Nanobody substitutions against a DUF4258 domain-containing protein

The target was a DUF4258 domain-containing protein, with the sequence: MKVGDVVSEALDFGVDWEEAERMDQTQRGVIFSKSKGLFHVLWFDTQESSSRTDYWARSKSVRVINENR

The starting nanobody (numbered sequentially, not by an antibody scheme): QVQLQESGGGLVQAGGSLRLSCTYSGQLSGERVNGWFRQAPGKERETVATIIVGRSRIQYADAVKGRFTISRDNAKDTVYLEMNSLKPEDTAVYYCASFWLATAWGPSMNWGQGTQVTVSS

A model of the two together, with the target as the first chain:
């Protein structure tokens, strides 16, 4: 994973990712920066009245869905 | 398919200013994020600034806060980066990018070709 990658994360830890995607229980974001296995993600699916629009995510908790160059 | 074209790069003295532009064409709906990124020789690409479409949410890298401003002109399909108080460490190739949620090919991050910015001491 690298800066500019588009990623997806299940909204609930421990839920099967395929099940979460099928239930539309994922969020999408872009990698803003990285540090020591953590990724600062700018989440753009999140509505302004919901959860945080950015936070540090572990590489194991997200999947790349559109690789940048 | 969305196409992006950067312009406005060049050589400038430290303390100077430049304005980068990114004009895009193609799909005009489903866009979520515009951003400016940069890459210096021998370094990894880094985020400079991002703006979430449809919200006032803007984020800057710490290194450029207070010096750079991202803005968007929806009527011209153009995103700008105003760069002030430029430093030699700002020297890099600057890329604009946009993320589109609903393209014919699914979610898509689209990148421009890059424009060189060189800040001389």
């Amino acid at each position: 994973m690298k800066v500019g990658d588009v990623v997806s994360e299940a909204l609930d830890f421990g839920v099967d990712w395929e099940e979460a995607e099928r239930m539309d229980q994922t969020q999408r974001g872009v990698i803003f920066s990285k540090s020591k296995g953590l990724f600062h993600v700018l989440w753009f699916d999140t509505q302004e009245s919901s959860s945080r629009t950015d936070y540090w995510a572990r590489s194991k908790s997200v999947r790349v869905i559109n690789e940048n160059r | 398919q969305v196409q992006l074209q950067e312009s406005g790069g060049g050589l400038v003295q430290a303390g100077g200013s430049l304005r980068l532009s990114c004009t895009y064409s193609g799909q005009l709906s489903g866009e979520r994020v515009n951003g400016w990124f940069r890459q210096a020789p021998g370094k990894e690409r880094e985020t400079v600034a991002t703006i979430i479409v449809g919200r006032s949410r803007i984020q800057y890298a710490d290194a450029v806060k207070g010096r750079f401003t991202i803005s968007r002109d929806n009527a011209k399909d153009t995103v700008y980066l105003e760069m002030n108080s430029l430093k030699p460490e700002d020297t890099a190739v600057y890329y604009c990018a946009s993320f589109w949620l609903a393209t014919a090919w699914g979610p898509s991050m689209n990148w421009g070709q890059g424009t060189q910015v060189t800040v001389s001491s």

All structures and binding changes here were predicted by computation, not observed in experiments.

The first round made R32K in CDR1, R55K in CDR2, and F99L and M109L in CDR3. The variant was predicted to behave as a poorer binder than the starting nanobody, which remained the template, meaning the best design so far. Neither could be placed reliably on the target, so contacts could not explain the loss.

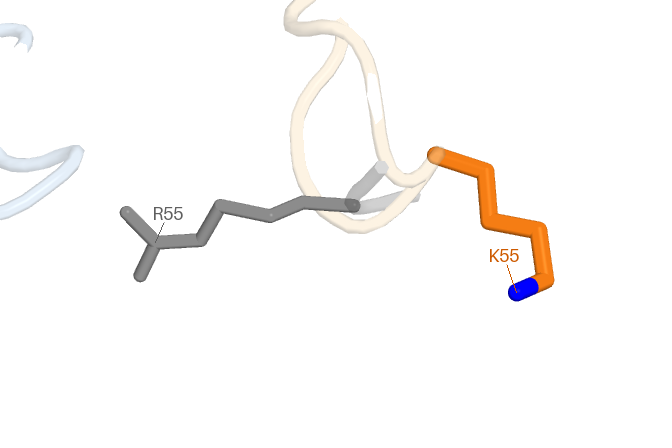
R55K with the old binder laid onto the new pose and no target residue near enough to draw; close-ups show old side chains in gray, new ones in orange and target residues in blue. The close-ups each come from a single predicted structure, whose polar contacts are dashed; the text goes by what most predictions agree on, which may be fewer bonds.

With I58T in CDR2 and A104S in CDR3, the modelled bond with the target was weaker than in the template. Both substitutions traded a nonpolar side chain for a small hydroxyl-bearing one. The binding mode stayed uncertain, and the pair was dropped.

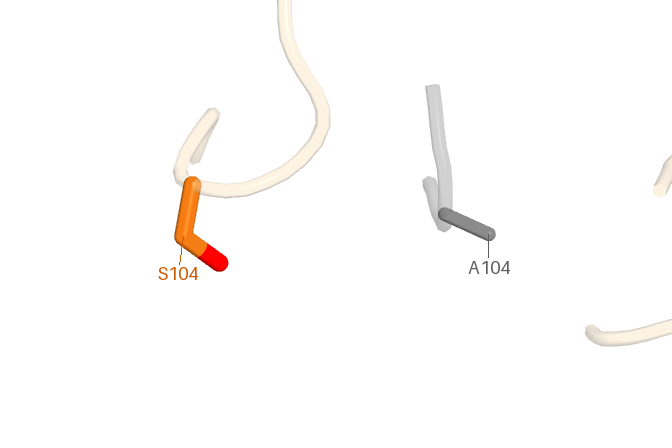
A104S with the old binder laid onto the new pose and no target residue in range.

Evaluating A104S alone suggested about the same predicted binding, again without a dependable pose, and it was not kept. The previous loss therefore probably came from I58T or from the combination.

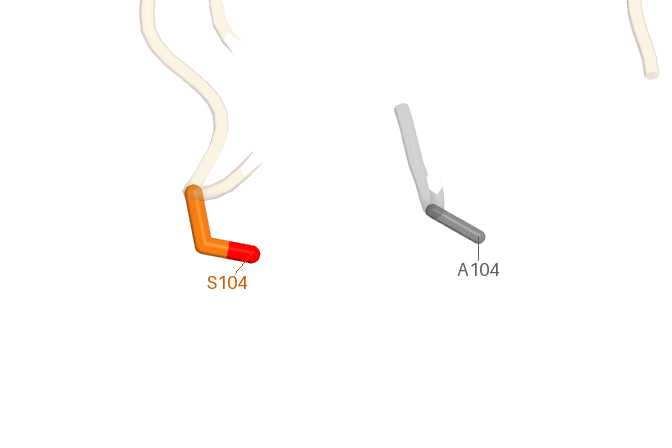
A104S as a single substitution, with the old binder laid onto the new pose and no target residue nearby.

Variant R32K was predicted to behave much like the template, which stayed in place. Lysine preserved the positive charge, but with neither design convincingly docked, the tie said little about what this position needed.

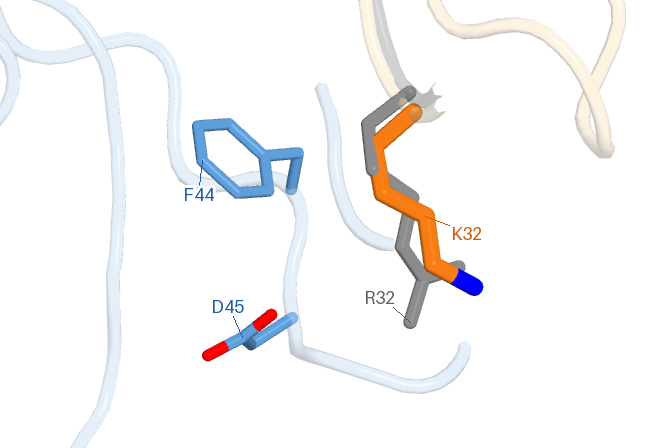
R32K with target F44 and D45.

In the P107A variant, changed in CDR3, the computed bond with the target was weaker. Removing proline may have loosened the loop, though there was no trustworthy complex to check this against. It was not retained.

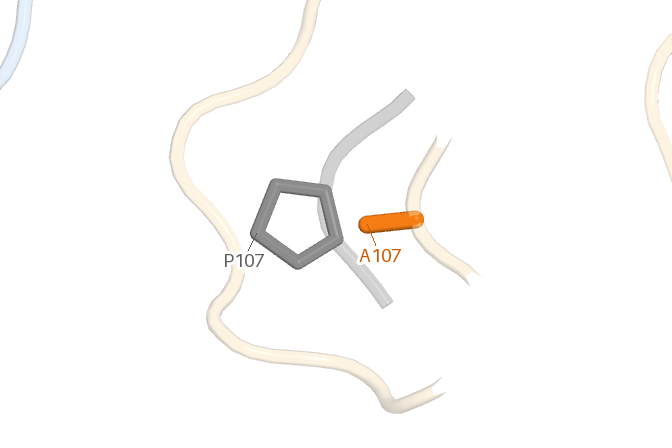
P107A, with no target residue close enough to draw.

Modelling R32K, R55Q, R57E and S108R together suggested poorer binding. The set removed two positive charges from CDR2, put a negative one in their place and added an arginine to CDR3. The pose remained unresolved, no single substitution could be blamed, and the template stood.

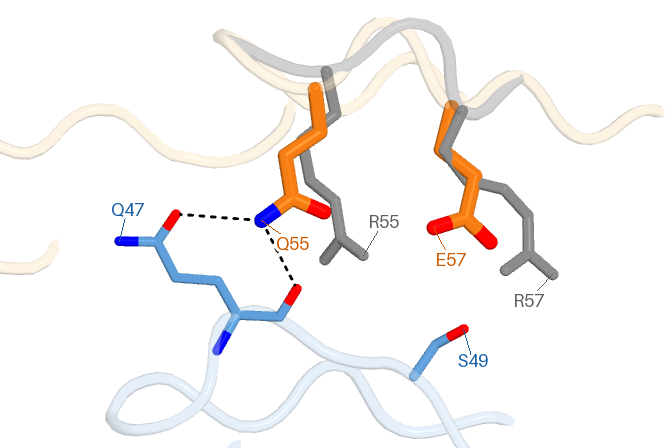
R55Q and R57E with target Q47 and S49, the old binder laid onto the new pose.

Variant L101E, in CDR3, was predicted to behave as a greatly improved binder and became the template. The leucine design had no settled placement, whereas here E101 lay against target R28 and formed a salt bridge with it. A carboxylate complements arginine's positive charge as leucine cannot, and this pairing plausibly anchored the nanobody. In this pose, binder R32 and F99 both touched target F44, and CDR2 met the backbone of the target between D45 and E48.

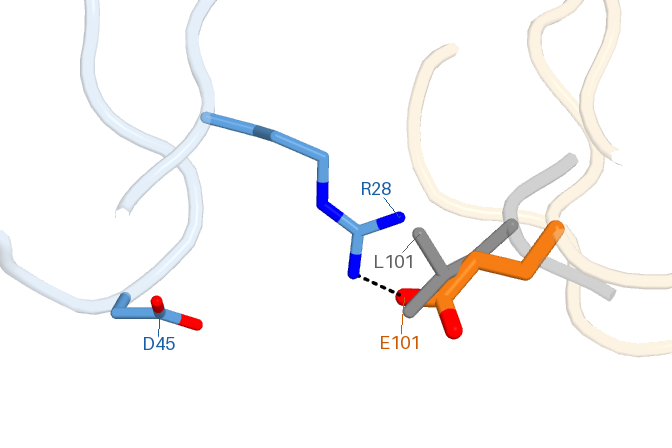
L101E with target R28 and D45.

With R55N, R57K, E101L and G106S, the predicted bond with the target was far weaker, and the variant was discarded. In the template, binder R55 had hydrogen-bonded to the backbone of target D45 and Q47, and binder R57 to that of Q47 and E48. Binder G106 had no lasting contact. The variant lost its defined pose, most likely because it undid the salt bridge to target R28, although the CDR2 changes may have contributed.

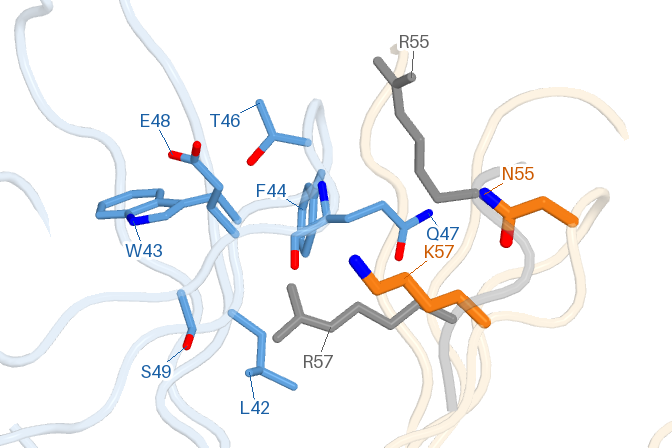
R57K and R55N with target L42, W43, F44 and T46 to S49, the variant laid onto the earlier design's pose.

Evaluating R32K, R55N, E101L and M109L suggested much poorer binding, so the template was unchanged. Binder R32 had formed a salt bridge with target D45, and binder M109 had rested against target V6 and N66. No reliable placement survived. Those positions received fairly conservative replacements, and the renewed loss of E101 was the likelier cause, though it was not isolated.

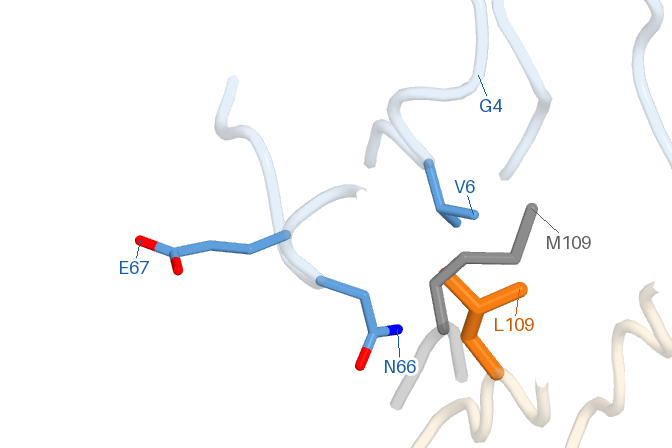
M109L with target G4, V6, N66 and E67.

Variant R32H was predicted to behave as a severely compromised binder and was rejected. Besides pairing with target D45, the arginine had lain against target F44 and hydrogen-bonded to its backbone. With histidine the pose became uncertain. This shorter, mostly neutral side chain presumably could not replace those interactions, a cost that seemed to outweigh any relief from arginine's closeness to the like-charged target R28.

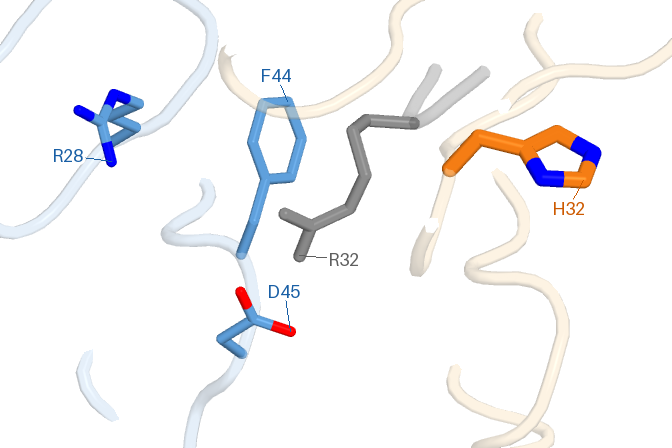
R32H with target R28, F44 and D45.

In the R55K and R57Q variant, the modelled bond with the target was about as strong as in the template, which was kept. Binder K55 hydrogen-bonded to the backbone of target W43, F44 and T46, where arginine had used D45 and Q47. Binder Q57 gave up the arginine's hydrogen bonds and only grazed target Q47. Position 57 thus appeared dispensable, at least while position 55 offered a long, positive donor to the target backbone.

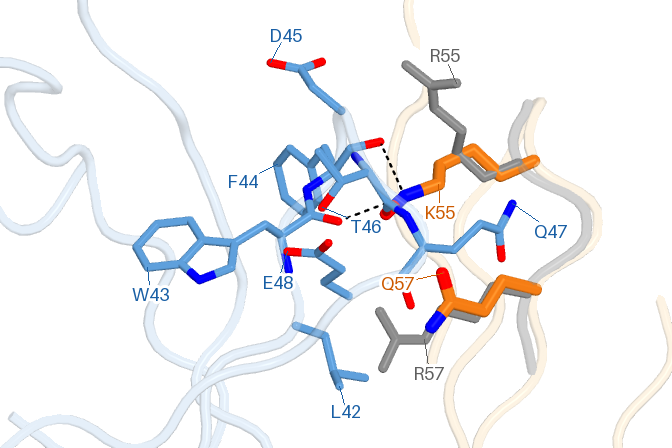
R55K and R57Q with target residues L42 to E48.

Modelling I52N, R55N, E101L and M109L suggested far poorer binding, and the set was dropped. Binder I52, in CDR2, had made a nonpolar contact with target F44, a role for which asparagine is ill suited. The variant could not be docked with confidence, but it also lacked E101, so the effect of I52N could not be separated out.

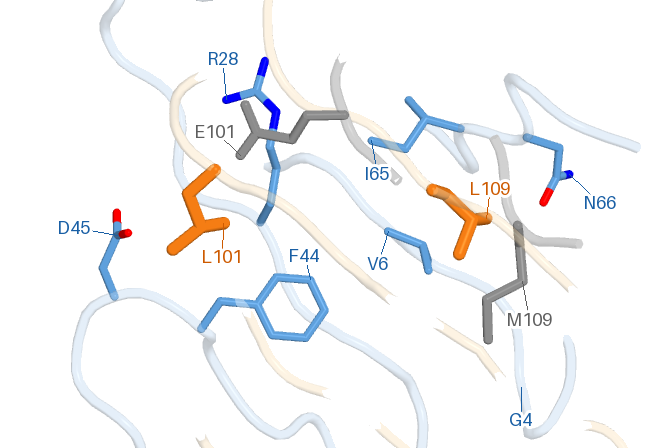
M109L and E101L with target G4, V6, R28, F44, D45, I65 and N66.

Variant F99V was predicted to behave as a much weaker binder and was not kept. The phenylalanine had nestled against target V6, F44 and I65, and with valine no clear pose remained. Valine is also hydrophobic, so the loss suggested that this patch needed the reach and broad face of the ring.

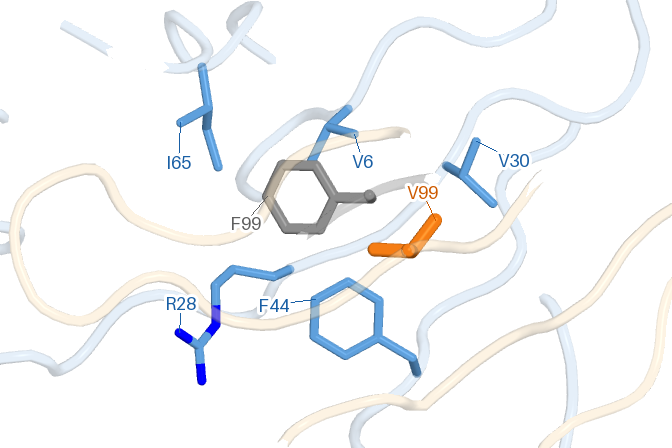
F99V with target V6, R28, V30, F44 and I65.

With R55L and F99D, the computed bond with the target was far weaker, and the template stood. Leucine removed the side-chain donors that binder R55 had offered to the target backbone, while aspartate put a charge where the ring had met nonpolar residues. The placement was again lost. Given the valine result, F99D alone might have been enough.

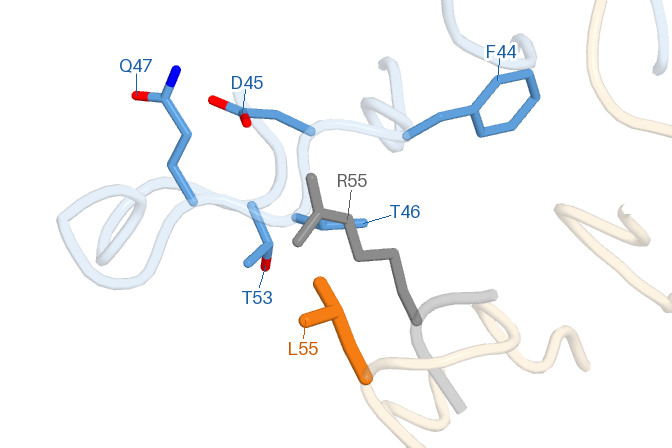
R55L with target F44, D45, T46, Q47 and T53.

Evaluating T50M, in CDR2, suggested essentially unchanged binding, and it was not adopted in this round. Threonine had touched target F32, and the longer methionine also reached target V30 and L42. Other contacts shifted, with binder R55 and R57 losing hydrogen bonds to the backbone of target D45 and Q47, respectively, and R55 finding one to target W43. Gains and losses may have cancelled.

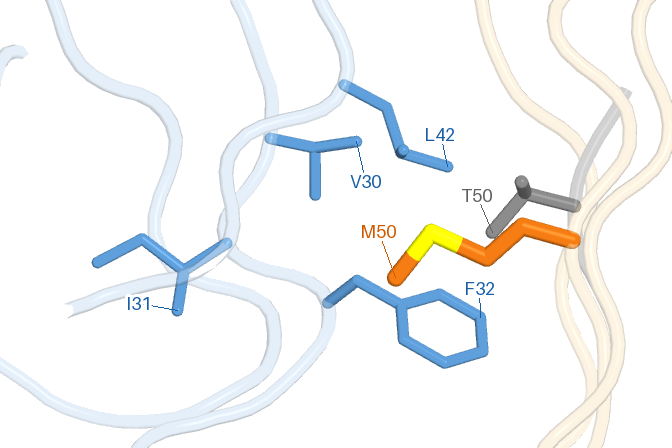
T50M with target V30, I31, F32 and L42.

The variant with V33F in CDR1 and W105S in CDR3 was predicted to behave as an improved binder and became the template. Binder V33 had touched target F44, and the larger phenylalanine extended to target V30 as well. Position 105 made no stable contact as either residue. Elsewhere, binder Y95 gained target R69 and binder F99 gained target R28. Fuller coverage of the nonpolar surface by F33 was the likeliest explanation, but neither substitution was tried alone.

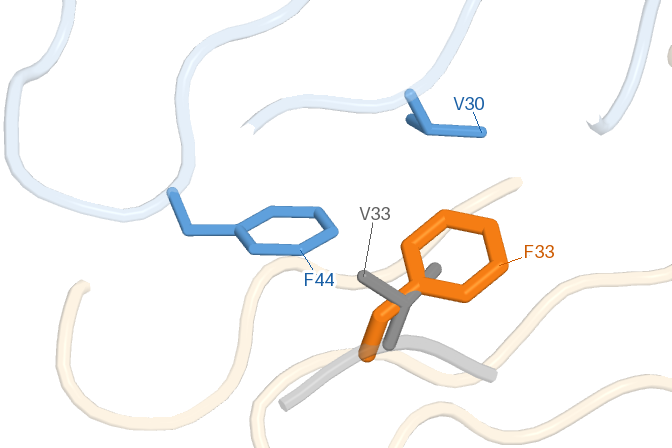
V33F with target V30 and F44.

With T50M, W100A, P107A and M109S, the predicted bond with the target was stronger, and all four entered the template. Binder M50 kept the contact with target F32, and A100 brushed target F44, whereas the tryptophan had no consistent partner. Binder P107 had made a backbone hydrogen bond to target N66, while A107 lay against target R28 and F44. Binder S109 retained little of methionine's contact with target V6.

Binder F33 also spread onto target L42, W43 and Q47, although binder R32 lost its salt bridge to target D45. A less bulky CDR3 may have let the nanobody settle differently. No one substitution could take the credit, and since T50M had been neutral alone and P107A unfavorable in the starting design, context probably mattered.

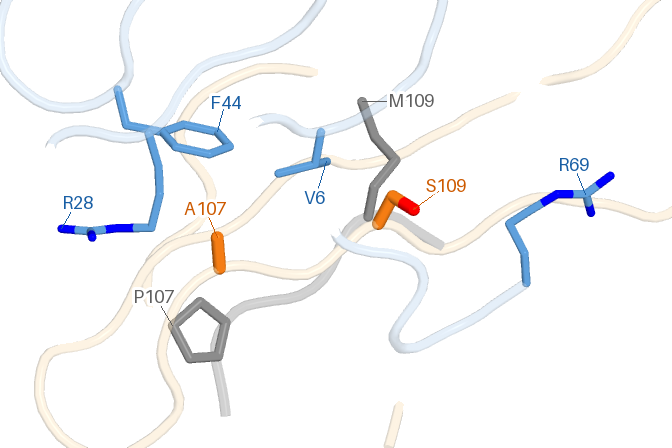
P107A and M109S with target V6, R28, F44 and R69, the old binder laid onto the new pose.

Modelling F33G, I52G, R55H and Q59H suggested much poorer binding, and the template was retained. The glycines lost the contacts of binder F33 and I52 around target L42 and Q47, including the ring's hold on V30, W43 and F44. Binder H55 lost the arginine's hydrogen bonds and the salt bridge it had by then formed with target E48. In CDR2, binder H59 kept glutamine's contact with target F32 and added L42, evidently too little to offset the stripped surface.

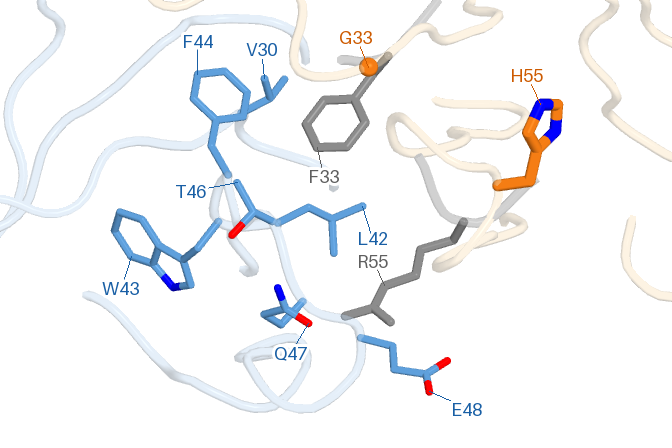
F33G and R55H with target V30, L42, W43, F44, T46, Q47 and E48.

The best design overall carried V33F, T50M, W100A, L101E, W105S, P107A and M109S. It was predicted to bind far better than the start, with moderate confidence in the modelled interface.

Its sequence was: QVQLQESGGGLVQAGGSLRLSCTYSGQLSGERFNGWFRQAPGKERETVAMIIVGRSRIQYADAVKGRFTISRDNAKDTVYLEMNSLKPEDTAVYYCASFAEATASGASSNWGQGTQVTVSS

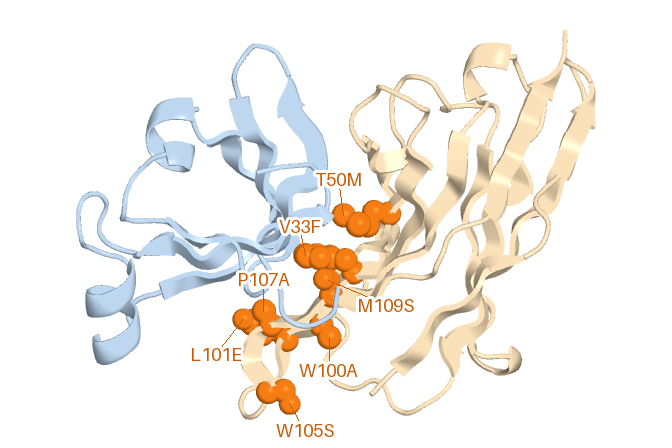
The final complex, with the target in pale blue, the binder in pale orange and side chains that differ from the start as orange spheres.

The predictions favored, most clearly, a glutamate at binder position 101 facing target R28, a large aromatic ring at 99 against target V6 and F44, and arginine over histidine at 32 beside target F44. With less direct support, they favored phenylalanine at 33 over target V30, L42 and F44, a nonpolar residue at 52, and arginine or lysine at 55 for the target backbone around T46. Small residues at 100, 105, 107 and 109 did well only as tested in combination, while 50 and 57 appeared tolerant. The binder's framework also took part, with E44 paired to target K34 and W111 against target G4 and R69, though neither was varied. The changes to avoid were returning 101 to leucine, shrinking or charging 99, placing histidine at 32, and stripping the side chains at 33, 52 and 55 together.